Student: The target is the small subunit of an archaeal phosphomevalonate dehydratase: MKFACRAITRGRAEGEALVTKEYISFLGGIDKETGIVKEDCEIKGESVAGRILVFPGGKGSTVGSYVLLNLRKNGVAPKAIINKKTETIIAVGAAMAEIPLVEVRDEKFFEAVKTGDRVVVNADEGYVELIE

The starting design is an 80-residue minibinder: MSRKKRKLRKKQIKAIKRSGSIQEALRKLRRLYLKSMGHISPKVSRIFDRFDFAFRTLGASYDEESMEILVILVDRILAQ

Computed backbone of the complex, before any changes:
Amino acid sequence: MKFACRAITRGRAEGEALVTKEYISFLGGIDKETGIVKEDCEIKGESVAGRILVFPGGKGSTVGSYVLLNLRKNGVAPKAIINKKTETIIAVGAAMAEIPLVEVRDEKFFEAVKTGDRVVVNADEGYVELIE
Amino acid sequence: MSRKKRKLRKKQIKAIKRSGSIQEALRKLRRLYLKSMGHISPKVSRIFDRFDFAFRTLGASYDEESMEILVILVDRILAQ
């Protein structure tokens, strides 16, 4: 299944989805050295490393933008990020870390996608593909 | 950080404060970087392009938060 997306940062990635319906705080919510989610939420204890991170949005201070960069430097960054609504601080973090980030508006994507599903993010061509 | 990079940083911070838009600031930051360093590597160019694209797409306002973010950009490109 293909879904239109709005590219916030460009690039292409393919990987296994890590999905939450809850907002993630980048300041203290993800361990920057391991990629393990520390926030008390449905994906707590999971690693974002090498996955397609799917969540509705996040909040954080300007300092929070460095979390994505640190994840990248430590080799534990997500391969791409899919939001419903992107906050500027997340976009900056993705831009610094060179992580593809897209917005998907179609709620059917968020209803269908589950952790473990294979997802293609093609920010350059403006689509996300849910495979299986 | 080298003396040359510290001098460049000062000029770039001043350019941020004196600009009226994100696009004006980004244009000045890139120009000052090129003038001072003599070249822009593909990696540094991609960082500039990624910030520009994200800001344009989000339609971010030129406020104190955006200025702080542009300082983060300055520090990121000077660390290259």
């Amino acid at each position: 299944m293909k879904f239109a997306c709005r590219a916030i940062t460009r690039g292409r990635a393919e990987g296994e989805a890590l999905v939450t319906k809850e907002y993630i705080s980048f300041l203290g919510g993800i361990d920057k050295e391991t990629g393990i989610v520390k926030e008390d939420c449905e994906i707590k204890g999971e690693s974002v490393a090498g996955r397609i991170l799917v969540f509705p949005g996040g909040k954080g201070s300007t300092v929070g933008s460095y979390v994505l960069l640190n994840l990248r430097k430590n080799g534990v960054a997500p391969k791409a990020i899919i939001n419903k609504k992107t906050e500027t601080i997340i976009a900056v973090g993705a831009a610094m870390a060179e992580i593809p980030l897209v917005e998907v508006r179609d709620e059917k994507f968020f209803e269908a996608v589950k952790t473990g599903d294979r997802v293609v993010v093609n920010a350059d061509e403006g689509y996300v593909e849910l495979i299986e | 950080m080298s003396r040359k990079k510290r001098k460049l940083r000062k000029k770039q911070i001043k350019a941020i404060k004196r600009s009226g838009s994100i696009q004006e600031a980004l244009r000045k930051l890139r120009r000052l970087y090129l003038k001072s360093m003599g070249h822009i590597s593909p990696k540094v160019s991609r960082i500039f392009d990624r910030f520009d694209f994200a800001f344009r797409t989000l339609g971010a306002s030129y406020d104190e938060e955006s200025m702080e973010i542009l300082v983060i950009l300055v520090d990121r490109i000077l660390a290259q």

How does it sit?

Tutor: Every structure and binding effect here is a computed judgment of the interface, not a measurement. On the binder's third helix, Phe53 and Thr57 lie along target residues 6 to 10, Phe51 covers target Val92, Ala95 and Met96, and Arg46 forms a salt bridge with target Glu98. The fourth helix reaches target Thr62, Tyr66 and Leu69. This design is our first reference, replaced only when a variant beats it.

Student: What happens on changing binder arginine 50 to leucine?

Tutor: Arg50 rests against target Ala95 and Glu98. Predicted affinity decreases. The variant cannot be placed reliably, so contacts give no explanation, though leucine may sit poorly beside a charged glutamate.

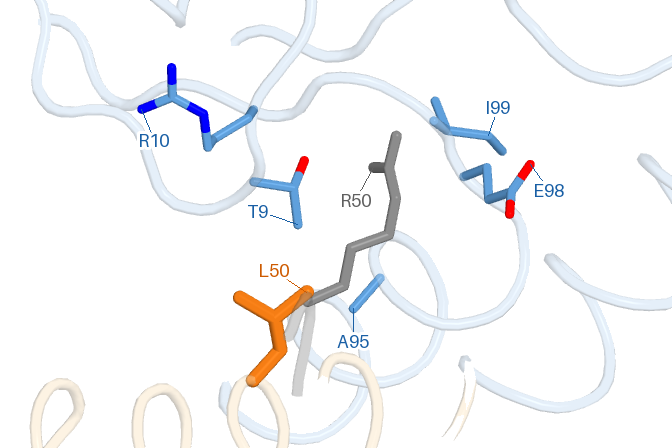
Arginine 50 to leucine, with the old side chain gray, the new one orange, and target residues, including Ala95 and Glu98, blue. In every panel, a dashed line is a polar contact in that particular model; the description keeps to bonds found in a majority of the models.

Student: And arginine 76 to glutamate?

Tutor: Arg76 touches target Leu69. The ranking is essentially unchanged, so the reference stays. Glutamate keeps that contact and adds target Met96, suggesting that either charge is tolerated.

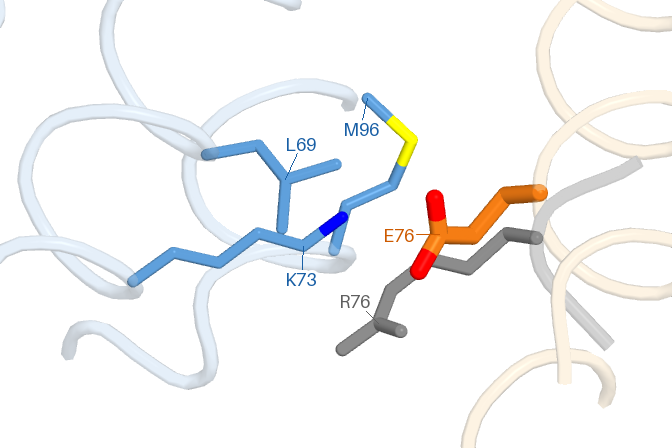
Arginine 76 to glutamate, near target Leu69, Lys73 and Met96.

Student: What about arginine 50 to glutamine with phenylalanine 51 to arginine?

Tutor: Between them, the old residues cover target Val92, Ala95, Met96 and Glu98. The pair ranks worse, and its placement is uncertain. A charge on that nonpolar patch could be costly, but neither substitution is isolated.

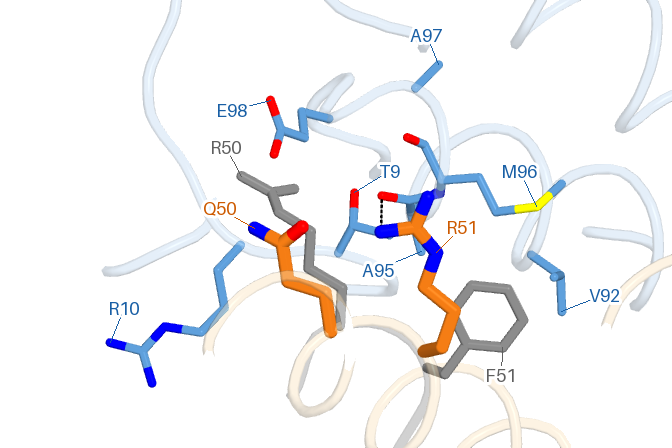
Arginine 50 to glutamine and phenylalanine 51 to arginine, near target Val92, Met96 and Glu98.

Student: How does glutamate 68 to methionine fare?

Tutor: Glu68 leans on target Thr62. Predicted affinity stays about level. Methionine touches the same threonine, while binder Ile72 loses it, so the charge seems dispensable.

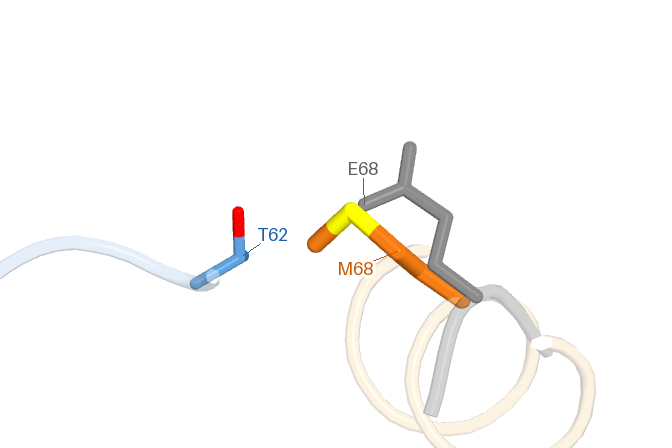
Glutamate 68 to methionine, beside target Thr62.

Student: And lysine 43 to histidine?

Tutor: Lys43 has no lasting contact with the target. The variant ranks about even with the reference. Histidine only grazes target Glu98, probably too lightly to matter.

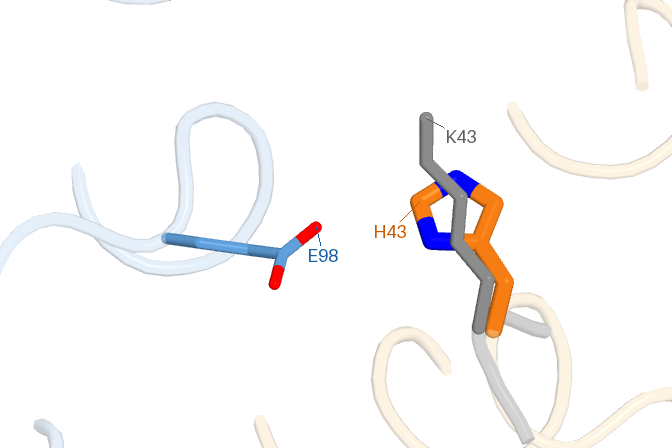
Lysine 43 to histidine, near target Glu98.

Student: The next step combines alanine 54 to glutamate with isoleucine 72 to valine. What follows?

Tutor: Ala54 brushes target Ile8 and Ala91, and Ile72 meets target Thr62, Tyr66 and Met96. There is a large predicted loss, with no dependable binding arrangement. Glutamate may bury a charge and valine may loosen the packing, but their shares cannot be separated.

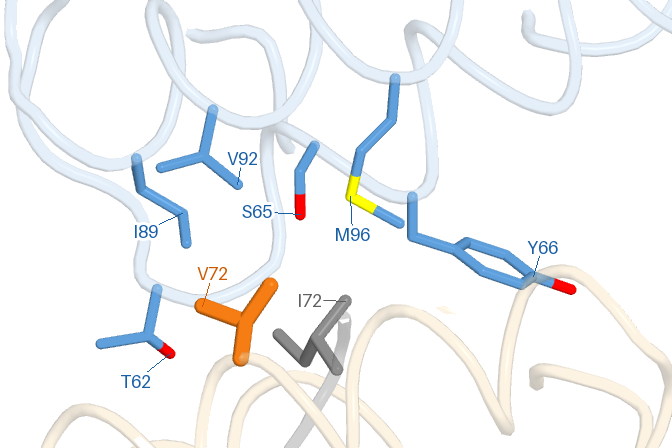
Isoleucine 72 to valine, near target Thr62, Tyr66 and Met96.

Student: What about phenylalanine 53 to aspartate?

Tutor: The ring lies across target Ala7, Ile8, Thr9 and Arg10. This variant ranks far worse and has no clear placement. A short carboxylate probably cannot replace that broad surface, even with an arginine nearby.

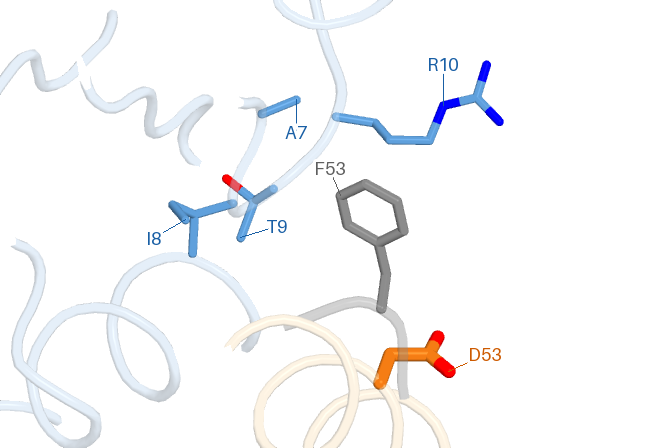
Phenylalanine 53 to aspartate, along target Ala7 through Arg10.

Student: And phenylalanine 53 to asparagine?

Tutor: The same ring contacts are at stake, and predicted affinity decreases sharply. Again the arrangement is unresolved. Since asparagine is neutral, lost packing is a likelier cause than charge alone.

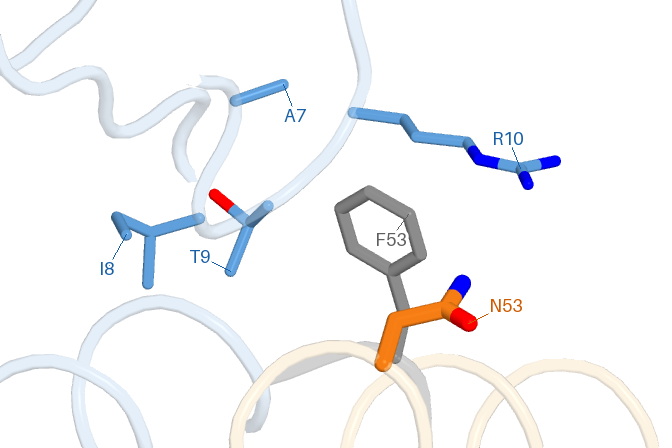
Phenylalanine 53 to asparagine, along target Ala7 through Arg10.

Student: What of arginine 50 to asparagine with phenylalanine 53 to histidine?

Tutor: Arg50 meets target Ala95 and Glu98, while Phe53 spans target Ala7 through Arg10. The pair comes out behind in the prediction, without a trustworthy pose. Histidine's smaller, more polar ring may pack less well, though either substitution could contribute.

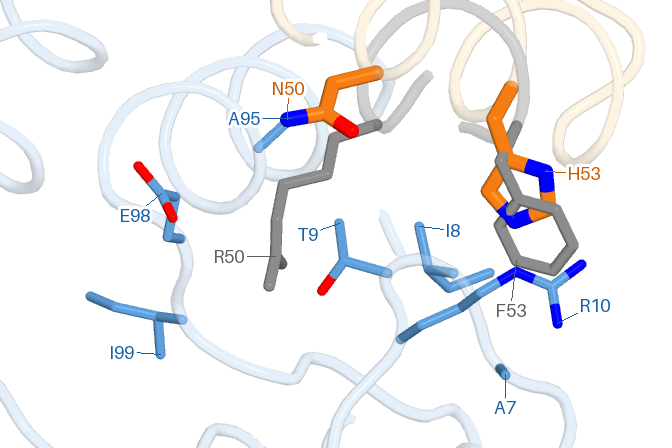
Arginine 50 to asparagine and phenylalanine 53 to histidine, near target Ile8, Arg10 and Glu98.

Student: And isoleucine 47 to leucine?

Tutor: Ile47 makes no persistent target contact. Predicted affinity increases greatly, and this becomes the reference. Leucine makes none either, but binder Arg50 takes over from Arg46 in the salt bridge to target Glu98, and binder Phe53 loses target Thr9. These shifts do not clearly explain the gain. Leucine favors helices more than isoleucine does, so it may steady the third helix.

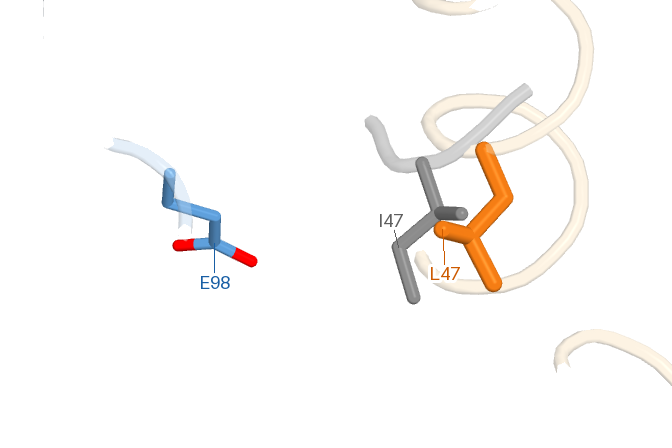
Isoleucine 47 to leucine, with target Glu98.

Student: From there, what does leucine 58 to tyrosine do?

Tutor: Leu58 nestles against target Ile8 and Thr88. The variant is predicted to bind far more weakly. No reliable pose emerges, and the larger ring may simply lack room.

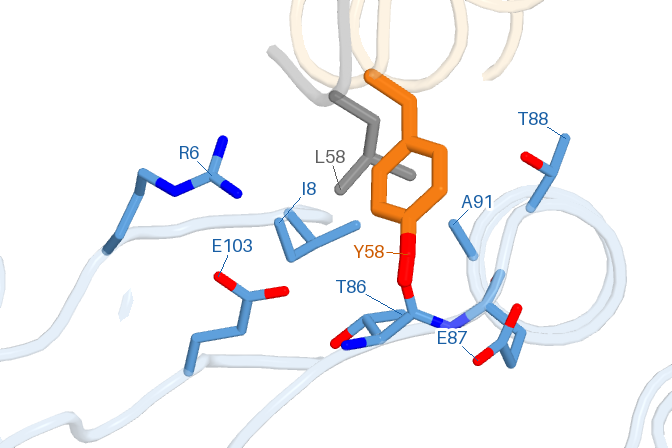
Leucine 58 to tyrosine, near target Ile8, Thr86 and Thr88.

Student: How about arginine 50 to alanine with phenylalanine 53 to glutamate?

Tutor: Arg50 now touches target Ala95 and pairs with Glu98, while Phe53 covers target Ala7, Ile8 and Arg10. The result is a predicted loss. Alanine skims target Ala95, the new glutamate forms a salt bridge with target Arg10, and binder Leu58 loses target Ile8. The new charge pair apparently cannot repay what is given up.

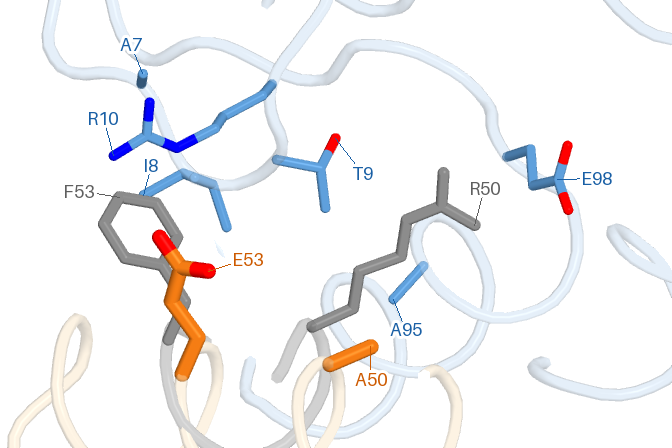
Arginine 50 to alanine and phenylalanine 53 to glutamate, near target Arg10, Ala95 and Glu98.

Student: And threonine 57 to glutamate?

Tutor: Thr57 lies against target Arg6 and makes a backbone hydrogen bond to it. This ranks worse. Glutamate keeps the hydrogen bond and trades the packing for a salt bridge, which may be worth less than a close fit.

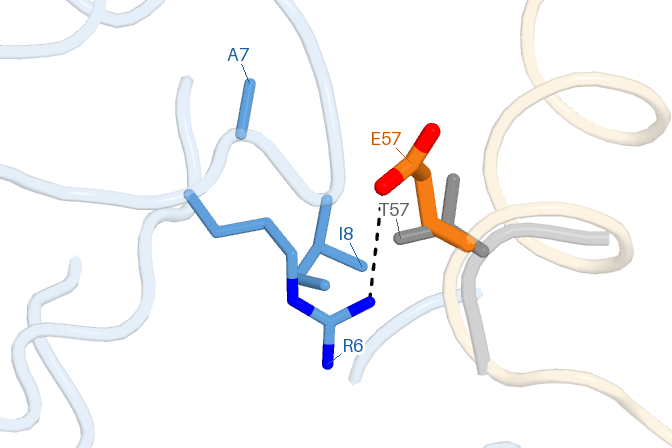
Threonine 57 to glutamate, beside target Arg6, Ala7 and Ile8.

Student: What about arginine 50 to alanine alone?

Tutor: That removes the arginine lying on target Ala95 and paired with Glu98. It comes out ahead in the prediction and is carried forward with Leu47. Alanine scarcely reaches target Ala95, but binder Arg46 regains its salt bridge to target Glu98, perhaps making Arg50 unnecessary. This points to Glu53 as the cause of the earlier pair's loss.

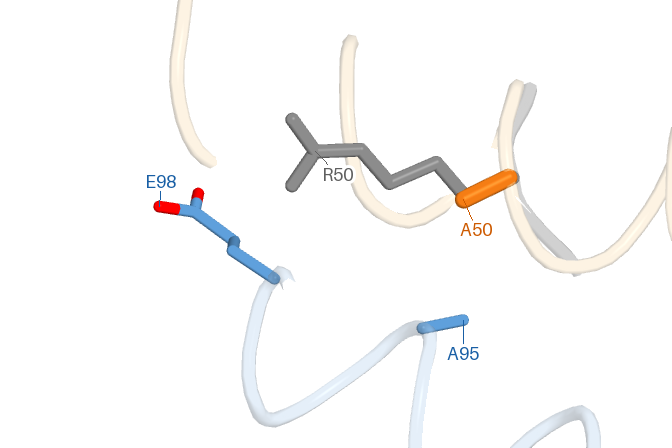
Arginine 50 to alanine, near target Ala95 and Glu98.

Student: And alanine 54 to leucine?

Tutor: Ala54 lightly touches target Ile8 and Ala91. Predicted affinity decreases. Leucine presses against target Ala91 and Val92, and binder Ile72 and Arg76 gain contacts. However, binder Phe55 and Leu58 both lose target Thr88, and Leu58 also loses target Ile8. The added bulk may lift these neighbors away.

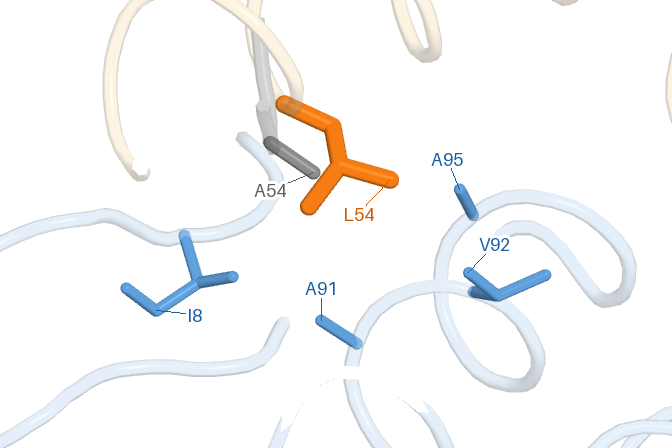
Alanine 54 to leucine, near target Ile8, Ala91 and Val92.

Student: What comes of arginine 46 to lysine with isoleucine 69 to tryptophan?

Tutor: Arg46 pairs with target Glu98, and binder Ile69 sits on target Thr88, Ile89 and Val92. This step ranks far worse. Lysine loses the salt bridge, tryptophan keeps isoleucine's three partners, and binder Ile72 leaves target Thr62. Although binder Ala50 and Phe55 gain packing, crowding, the missing bridge or both may outweigh it.

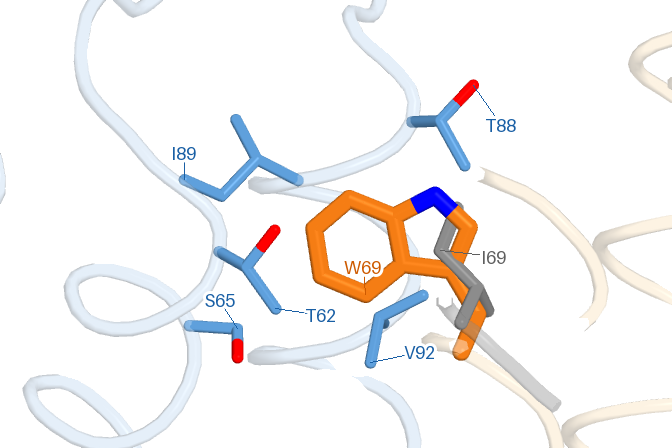
Isoleucine 69 to tryptophan, near target Thr88, Ile89 and Val92.

Student: And phenylalanine 51 to valine with isoleucine 69 to leucine?

Tutor: Phe51 covers target Val92, Ala95 and Met96, and Ile69 meets target Thr88, Ile89 and Val92. The pair is predicted to bind more tightly and becomes the reference. Valine keeps only target Val92, while leucine keeps its three partners and adds target Thr62. Binder Leu47, Ala50 and Ala54 settle onto target Glu98, Ala95 and Ala91, respectively. Binder Leu58 loses target Ile8, and binder Arg76 no longer sits near the like charge of target Lys73. The helices may seat more closely, but neither substitution can take sole credit.

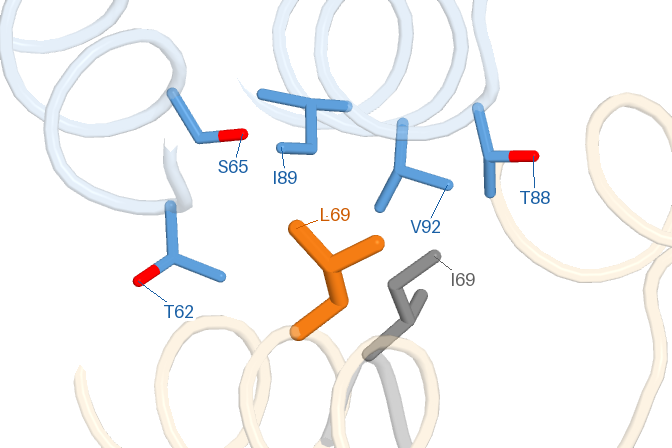
Isoleucine 69 to leucine, near target Thr62, Thr88, Ile89 and Val92.

Student: What about binder leucine 69 to phenylalanine?

Tutor: That leucine touches target Thr62, Thr88, Ile89 and Val92. The predicted loss is large. The ring exchanges target Thr88 for Ser65, while binder Leu58 loses target Thr86 and binder Glu68 loses target Thr62. An aromatic side chain seems too bulky here, which also fits the tryptophan variant.

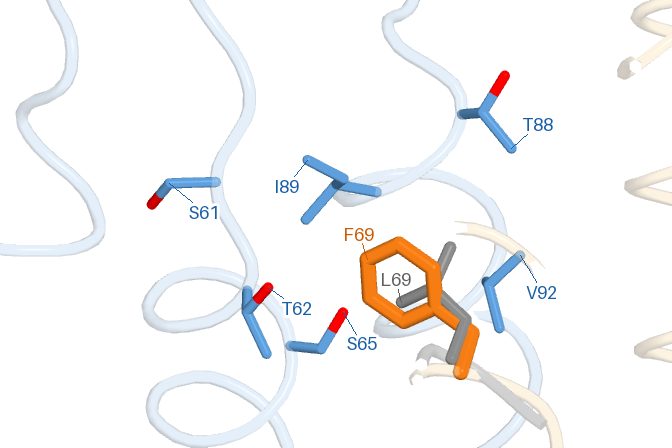
Leucine 69 to phenylalanine, near target Thr62, Ser65, Ile89 and Val92.

Student: Which design is best overall?

Tutor: The one carrying Leu47, Ala50, Val51 and Leu69, which ranks far better than the start and has a confidently predicted interface: MSRKKRKLRKKQIKAIKRSGSIQEALRKLRRLYLKSMGHISPKVSRLFDAVDFAFRTLGASYDEESMELLVILVDRILAQ

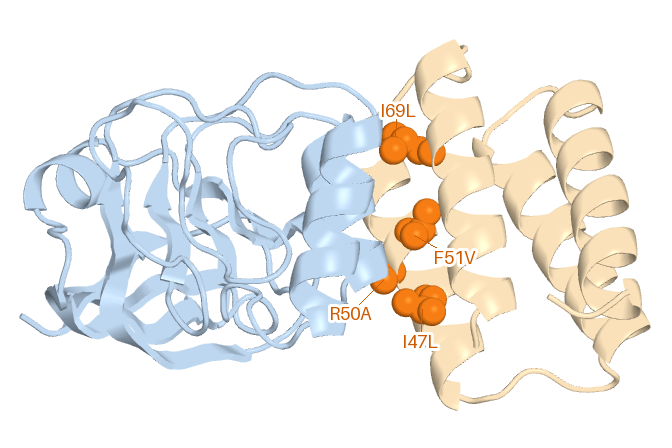
The final complex, with the target pale blue, the binder pale orange and side chains that differ from the start as orange spheres.

Student: So what does this target want from a binder?

Tutor: The predictions favor a largely nonpolar face with carefully sized side chains. Along target Arg6 to Arg10, they favor the binder's aromatic Phe53 and compact Thr57. Against the target helix from Thr88 to Met96, they favor small alanines at binder positions 50 and 54, leucine at 58, and Val51 together with Leu69. Binder Phe55 and Ile72 extend that packing.

At the edge, leucine is strongly preferred to isoleucine at binder position 47, and positive side chains pair with target Glu98, a role played by binder Lys43 and Arg76 in the final design.

The predictions argue against polar replacements at binder position 53, larger residues at 54, aromatic rings at 58 or 69, and giving up close packing for a salt bridge.